Side-chain swaps in a minibinder against a bacterial Dps protein

The target is a bacterial DNA starvation/stationary phase protection protein (Dps).

Target sequence: MNINIGISENNRQAVANELLKILADEYVLYTKTRNAHWNIAGPDFYDKHKFFEDQFEELNEIIDRVAERIRSLGQGVRGSLGYFLSITQLAESDNEKTDSEYFIQELLVNHERIIQTLRTDIKIFESDFGDIGSSDFITGLLQDHEKMAWLLRSHMK

Starting binder sequence: DEERRERIRELIDEIVQLLRRVLVLAVLAEEAERKRRASGDGDEVDELARIIAFETRQIRRNLAEVVELMRELAAL

The two are predicted to dock like this:
């Protein structure tokens, strides 16, 4: 299909490839946040159970918006867990931890890794690929992740 | 002991994920280079060169992090 939106197909594909990596990271982070929600135990259970739910609900919305941005650029989304695991920079958690300090620290590190990727991509999308629309889109994601990271960080003190 | 073993597993998993990302980037760079060599359009050649440069920088960044994680692993 011919897409005539003022960005070459090569550049649209380059942006989409980066958004797919972000999507994979978002899906892994979403799953880890749900895992924290499922497994949290201890004296702060009530507060943290709700807190992690609020965060994975926001990540769920982010996931959908990233996938739809890829589609709006005329590119396909490959929506399988195996593919996401093959391209994510995040490590999955496979342990029996239940304490809030562990989950908070683990999730915070992952948000910060995504934040750094987004900050770099914001510049590249506009300067190298001519896609200020996608640059603006992921600037919004950057701010969302910075807020979620602040909320996680606030539990550490 | 348990904390050390768990840290080792975490580092290995992180290293594996970064290496998987490097492999994906390498495939994308090879595809972009094939397109660049086949192109007769100077603007398209320039676009593909910028895409290749970006993917190469990402490979370098990921490999540098792998090296740092391997140094941490070796210290355990």

Every structure and every effect on binding described here is computed rather than measured, a judgment drawn from how the predicted interface scores.

When introduced into this binder, Arg21→His/Leu28→Gln is predicted to have little effect on binding. Arg21, in the binder's first helix, packs against target Lys21 and Gln89, forms a salt bridge with Asp25 and hydrogen bonds to the backbone of Ile87. Histidine keeps only the packing against Lys21. Binder Gln28, meanwhile, rests on target Asn17 as leucine does and adds a hydrogen bond to it, which may offset the loss. The starting design remains the parent sequence, the best so far and the one from which the next mutant is made.

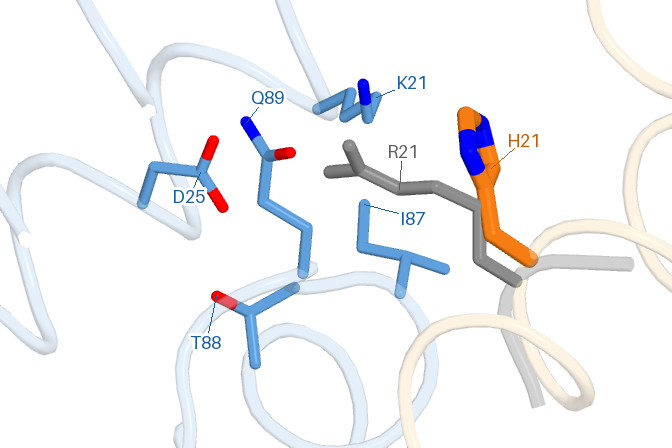
Arg21→His near target Lys21, Asp25, Ile87, Thr88 and Gln89, with the old side chain in gray, the new one in orange and the target's residues in blue. Dashes in these pictures mark polar contacts in a single prediction; the text follows the consensus of the predictions, so the two can differ.

Val24→Ala/Glu47→Phe seems, in the prediction, to diminish affinity. In the parent, binder Val24 packs against target Ile87, and Glu47, in the second helix, hydrogen bonds to target Ser8. The mutant has no reliable docked position. Alanine offers less nonpolar surface and phenylalanine cannot make the same hydrogen bond, so either could be responsible. Neither is kept.

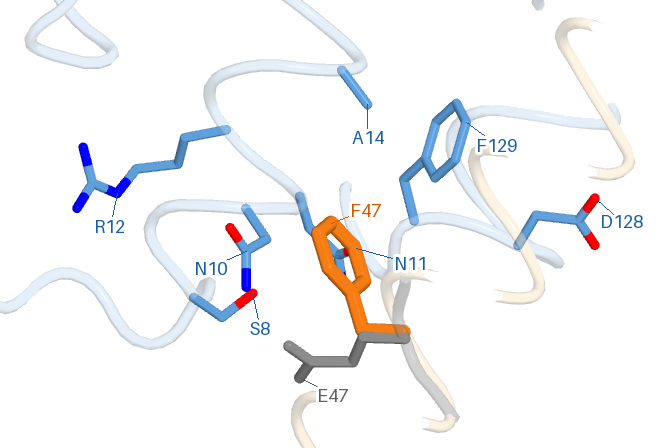
Glu47→Phe laid onto the parent's pose, near target Ser8, Asn10, Asn11 and Phe129.

Next to be evaluated is Glu10→Leu/Glu65→Asp, and the result is expected to bind about as tightly as the parent sequence. Binder Glu10 lies near the like charge of target Glu106; leucine removes that pairing but finds no lasting contact of its own. Binder Asp65, though shorter than glutamate, preserves the salt bridge with target Arg113. The parent is unchanged.

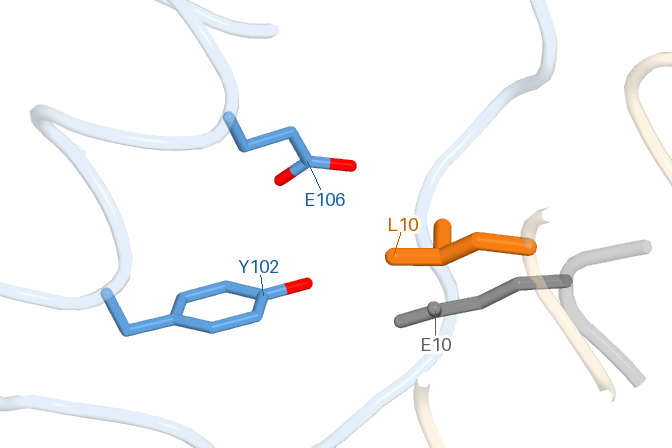
Glu10→Leu beside target Tyr102 and Glu106.

Glu47→Asp is worth a look, because it is predicted to impair binding. The charge is the same and the side chain just one methylene shorter, yet the complex can no longer be modelled with confidence. Binder Glu47 probably needs its full length to reach target Ser8, and it stays.

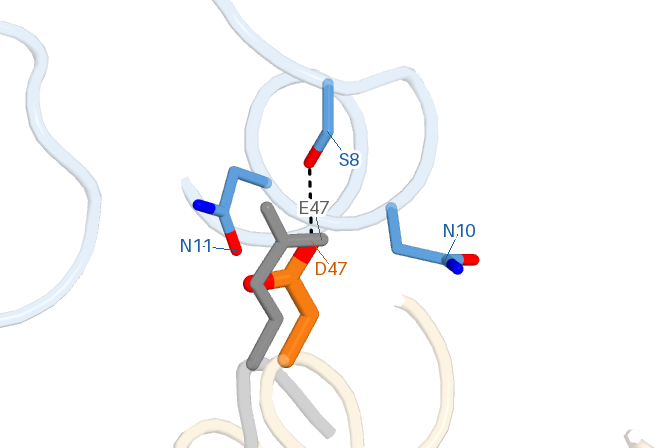
Glu47→Asp beside target Ser8, Asn10 and Asn11.

When introduced together, Glu10→Ile/Leu48→Gln weaken the computed binding and leave the binder's placement uncertain. Since leucine is tolerated in place of binder Glu10, suspicion falls on the loss of binder Leu48, which packs against target Asn10. However, β-branched isoleucine suits a helix less well than leucine and could contribute. Both swaps are dropped.

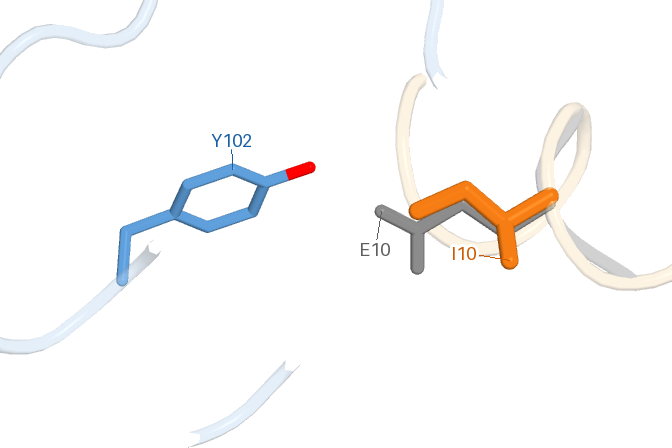
Glu10→Ile laid onto the parent's pose, beside target Tyr102.

Arg20→Gln/Glu47→Leu seems to lower the modelled affinity, and no dependable pose emerges. Binder Arg20 only grazes target Leu85 and Ser86 in the parent, whereas Glu47 has a defined partner in target Ser8. Leucine, like phenylalanine and aspartate, plausibly fails to supply that hydrogen bond, although only aspartate is tested alone. The parent stands.

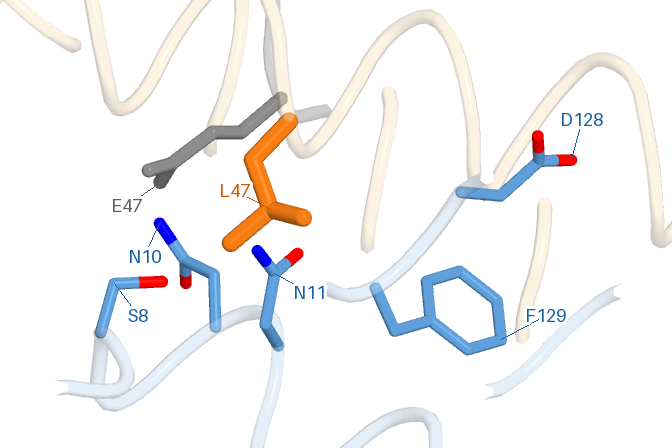
Glu47→Leu laid onto the parent's pose, near target Ser8, Asn10, Asn11 and Phe129.

The mutant now under evaluation is Glu6→Asp/Phe54→Ile, which is predicted to bind more loosely than the parent sequence and has no well-defined docking. Binder Glu6 forms a salt bridge with target Lys97, and binder Phe54 lies across target Glu18, Ile124 and Phe129. Isoleucine probably cannot cover this largely nonpolar patch as a broad ring does, though the shortened acid may also matter. The mutant is set aside.

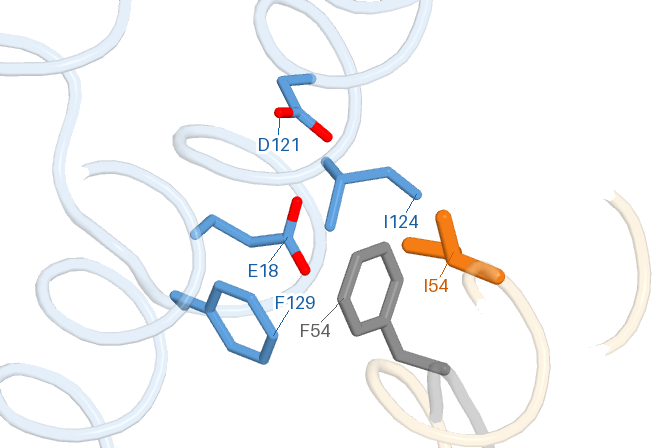
Phe54→Ile laid onto the parent's pose, among target Glu18, Asp121, Ile124 and Phe129.

Glu6→Leu deserves a look, because it improves the predicted binding. The binder gives up this salt bridge to target Lys97, and the leucine merely brushes Asn95, Lys97 and Tyr102. Such light contacts do not explain the gain, though exposed salt bridges often contribute little and leucine favors a helix. Leu6 enters the parent sequence.

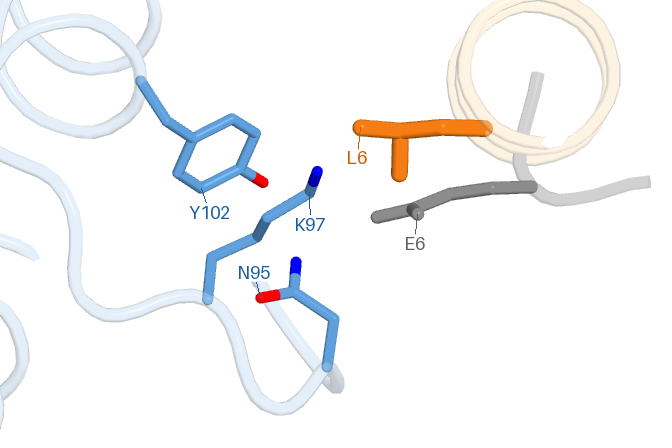
Glu6→Leu near target Asn95, Lys97 and Tyr102.

When placed in this new parent, Glu44→Leu/Arg61→His is computed to impair binding, with no trustworthy pose. Binder Glu44 hydrogen bonds to target Asn10, which leucine cannot do, while binder Arg61 makes only slight contact with target Thr117. The lost hydrogen bond is the likelier cause, but the swaps are not separated. Neither is retained.

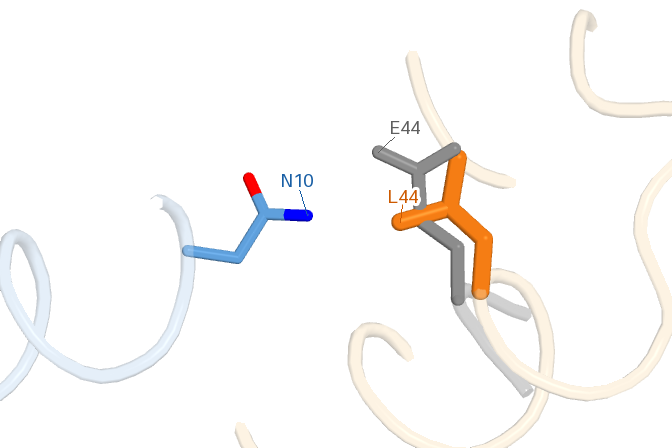
Glu44→Leu beside target Asn10.

Glu14→Gln/Arg21→Gln seems to enhance the predicted affinity greatly. Binder Glu14, paired with target Arg113 in the starting design, does no more than skim Ala91 in the current parent. Gln14 hydrogen bonds to the backbone of target Gln89, and both packs against and hydrogen bonds to Arg113. Binder Gln21 gives up arginine's contacts with target Lys21 and Asp25, keeps the bond to the Ile87 backbone and packs on Thr88 and Gln89. Binder Arg20 also gains a hydrogen bond to the target's Leu85 backbone and packing on Ser86.

Amides can both donate and accept hydrogen bonds, which probably suits the exposed backbone where this target helix gives way to a loop. The credit belongs to the pair, and both swaps are carried forward.

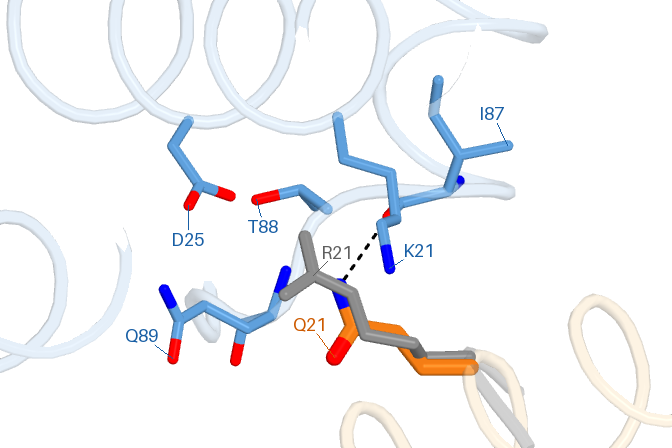
Arg21→Gln near target Lys21, Asp25, Ile87, Thr88 and Gln89.

It is Gln21→Lys/Leu28→Ile that is evaluated next, and the outcome is a far looser predicted binder than the parent sequence. The lysine loses the bond to the target's Ile87 backbone and makes only glancing contacts, while binder Ile28 nearly loses touch with target Asn17. Binder Arg20 leaves target Ser86, and binder Glu55 approaches the like charge of target Glu18. New packing by binder Gln17 and Leu25 apparently cannot compensate, and both swaps are discarded.

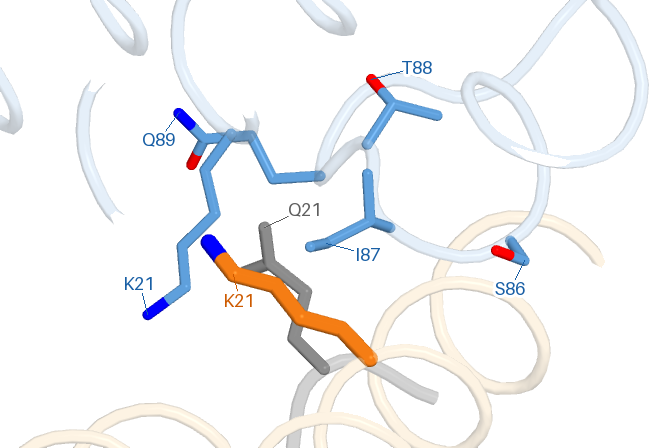
Gln21→Lys near target Lys21 and the stretch from Ser86 to Gln89.

Gln21→His merits attention, because it sharply impairs the computed binding. Histidine keeps the hydrogen bond to the target's Ile87 backbone but packs against target Lys21 instead of Thr88 and Gln89. Binder Gln17 loses its packing on Gln89, and binder Arg20 its hold on Leu85 and Ser86. The Ile87 bond thus appears insufficient without a close fit along the neighboring loop. The parent keeps Gln21.

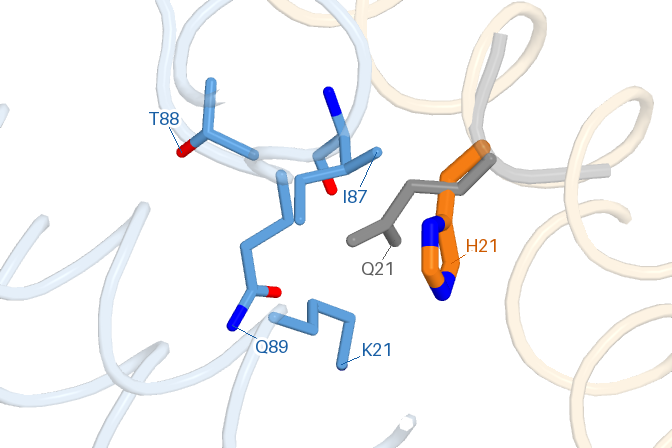
Gln21→His near target Lys21, Ile87, Thr88 and Gln89.

When introduced into the binder, Gln17→Asp is predicted to weaken binding severely. Binder Gln17 hydrogen bonds to the backbone of target Leu85 and Thr88 and packs on Gln89, Leu90 and Ala91. Aspartate retains only the Gln89 contact, presumably because it is shorter and has no hydrogen to donate to a backbone carbonyl. The effect spreads: binder Gln14 loses its bond to Gln89 and its packing on Arg113, and binder Glu10 loses a hydrogen bond to target Tyr102. Gln17 stays.

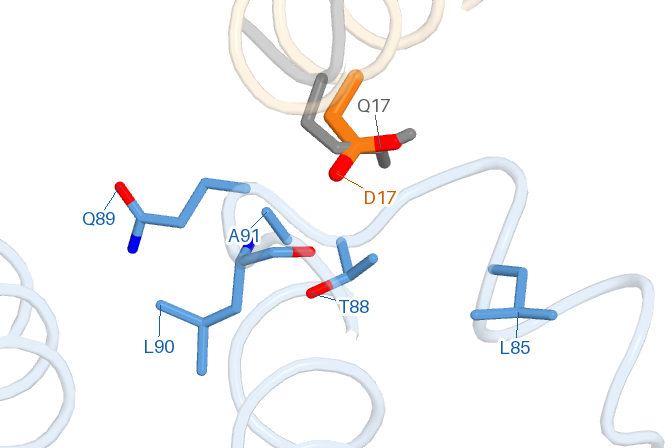
Gln17→Asp among target Leu85, Thr88, Gln89, Leu90 and Ala91.

Arg50→Leu seems to leave the modelled affinity intact. Binder Arg50 makes only marginal contact with target Asp128, and leucine packs against the same residue. With no salt bridge to lose and little nonpolar surface to gain, the exchange is plausibly even. The parent retains arginine.

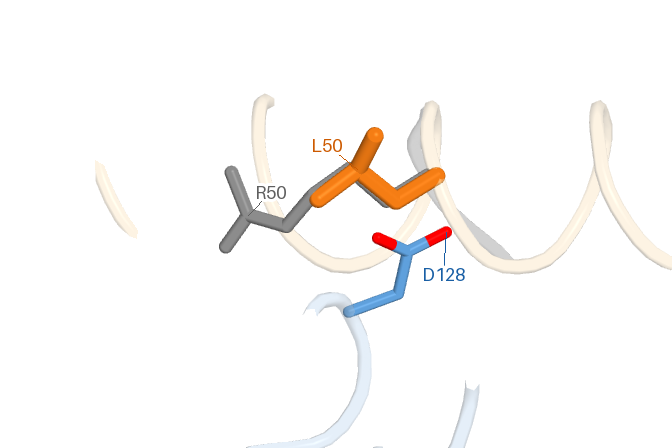
Arg50→Leu beside target Asp128.

Under evaluation next is Arg20→Gln/Leu25→Ala, expected to be a looser binder than the parent sequence. Binder Gln20 extends arginine's backbone bonding from target Leu85 to Ser86 and Thr88, while Ala25 gives up a faint contact with target Lys21. Elsewhere, binder Gln17 loses its bond to Leu85, Glu10 loses its bond to Tyr102, and Gln21 trades packing on Thr88 for a backbone bond. Binder Glu55 again nears target Glu18. The new bonds may simply come at the expense of existing ones, and neither swap is kept.

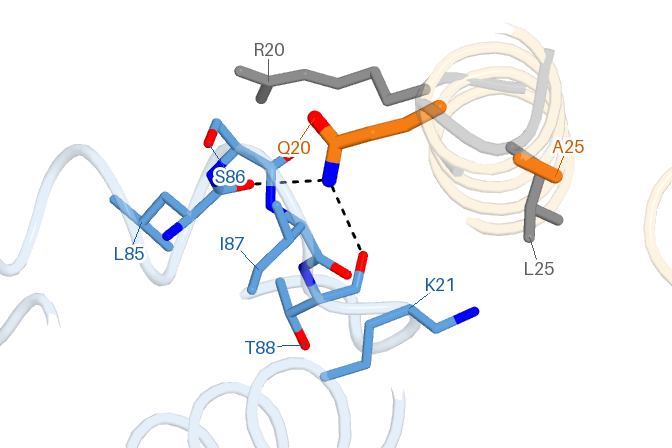
Arg20→Gln/Leu25→Ala near target Lys21 and the stretch from Leu85 to Thr88.

Arg57→His/Leu69→Asp is worth examining, because it is predicted to impair binding heavily, leaving no credible docked model. Binder Arg57 forms a salt bridge with target Asp128, which the shorter, mostly neutral histidine is unlikely to reproduce. Binder Leu69 scarcely meets target Arg113, but aspartate there could destabilize the binder's own helix. The effects cannot be separated, and the parent stands.

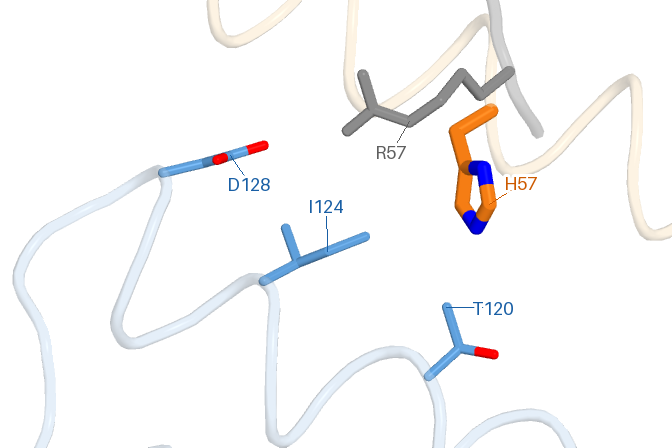
Arg57→His near target Thr120, Ile124 and Asp128.

When introduced into the parent, Gln21→His/Gln58→Lys improves the predicted binding. Binder Gln58 has only a light contact with target Thr120, whereas lysine packs on Glu18 and forms salt bridges with both Glu18 and Asp121. Binder His21 bonds to the Ile87 backbone and now packs on target Thr88 and Gln89 as well as Lys21. Binder Gln14 adds packing and a backbone bond at target Ala91, and Gln17 adds packing on Thr88, although Arg20 lets go of Leu85 and Ser86.

Because His21 alone is strongly unfavorable in the same parent, Lys58 makes the difference, probably by anchoring the second helix between the target's acids. Whether histidine helps once Lys58 is present is untested. Both swaps are carried forward.

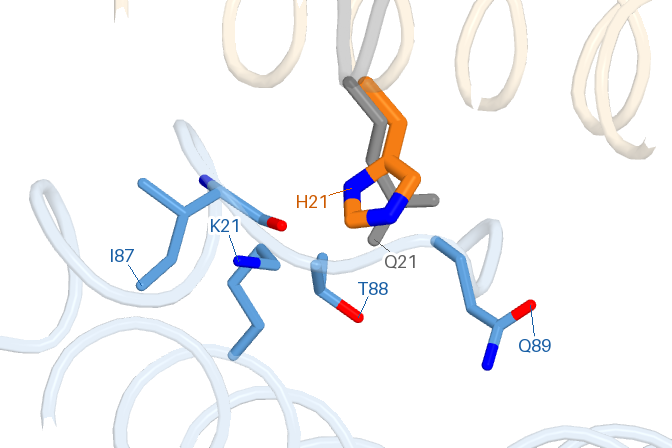
Gln21→His near target Lys21, Ile87, Thr88 and Gln89.

His21→Met/Lys58→Arg seems to diminish the computed affinity greatly. Binder Met21 still packs on target Thr88 and Gln89, but loses the Lys21 contact and cannot donate a hydrogen bond to the Ile87 backbone. Binder Arg58 keeps the salt bridges but not the packing on target Glu18, and the recent gains by binder Gln14 and Gln17 disappear. Matching charge and rough size is apparently not enough for this pair, and both swaps are dropped.

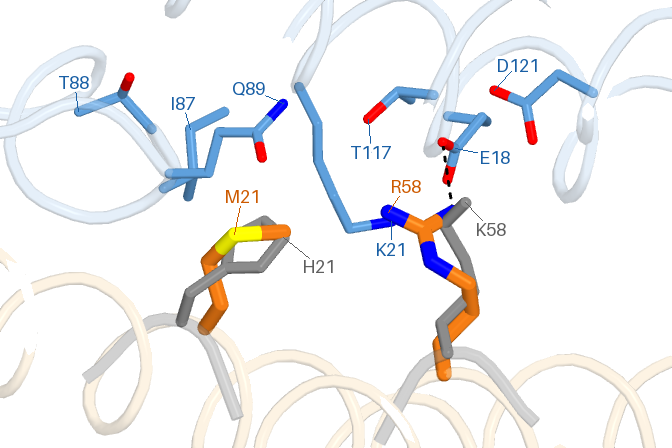
His21→Met/Lys58→Arg with target Glu18, Lys21, Ile87, Thr88, Gln89 and Asp121.

It is Ala26→Arg/Glu65→Asp that is evaluated here, and it is predicted to bind far more loosely than the parent sequence, with no convincing pose. Binder Ala26 has no consistent target contact, and Glu65 pairs with target Arg113. Asp65 preserves that bridge in an earlier mutant, so the bulky arginine is the stronger suspect, perhaps disturbing the packing between the binder's helices. The parent has changed since then, however, and the contacts do not settle the matter. Neither swap is kept.

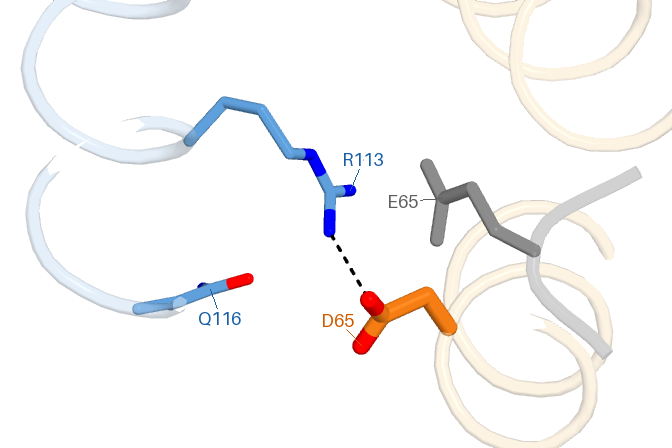
Glu65→Asp beside target Arg113 and Gln116.

The best design overall is the Gln21→His/Gln58→Lys mutant, which differs from the start by Glu6→Leu/Glu14→Gln/Arg21→His/Gln58→Lys. It is predicted to bind far better than the starting design, through a confidently modelled interface.

Final binder sequence: DEERRLRIRELIDQIVQLLRHVLVLAVLAEEAERKRRASGDGDEVDELARIIAFETRKIRRNLAEVVELMRELAAL

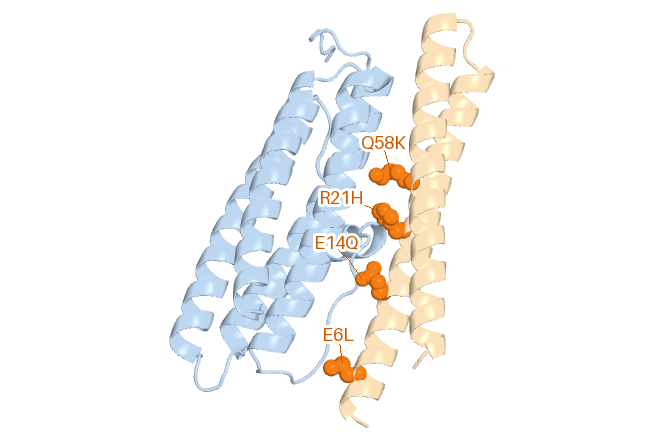
The whole final complex, with the target in pale blue, the binder in pale orange and the side chains that differ from the start as orange spheres.

Along the binder's first helix, the predictions favor neutral hydrogen-bond donors facing the target's backbone from Leu85 to Ala91. Gln17 has the clearest support, with Gln14 beside it. Position 21 does best when it both bonds to Ile87 and packs on Thr88 and Gln89, as glutamine does, or histidine in company with Lys58. Leucine is preferred to glutamate at position 6, and Val24 and Leu28 supply packing against target Ile87 and Asn17.

Along the second helix, the predictions favor lysine at 58 between target Glu18 and Asp121, and a full-length glutamate at 47 for target Ser8. Evidence from paired swaps also supports keeping Glu44 and Leu48 against target Asn10, the Phe54 ring on Ile124 and Phe129, and Arg57. An acid at 65 pairs with target Arg113, while positions 10 and 50 tolerate leucine. The clearest things to avoid are aspartate at 17 or 47 and histidine at 21 in place of glutamine without Lys58. Lysine or methionine at 21, arginine at 26 and aspartate at 69 are also suspect, though each is seen only alongside another swap.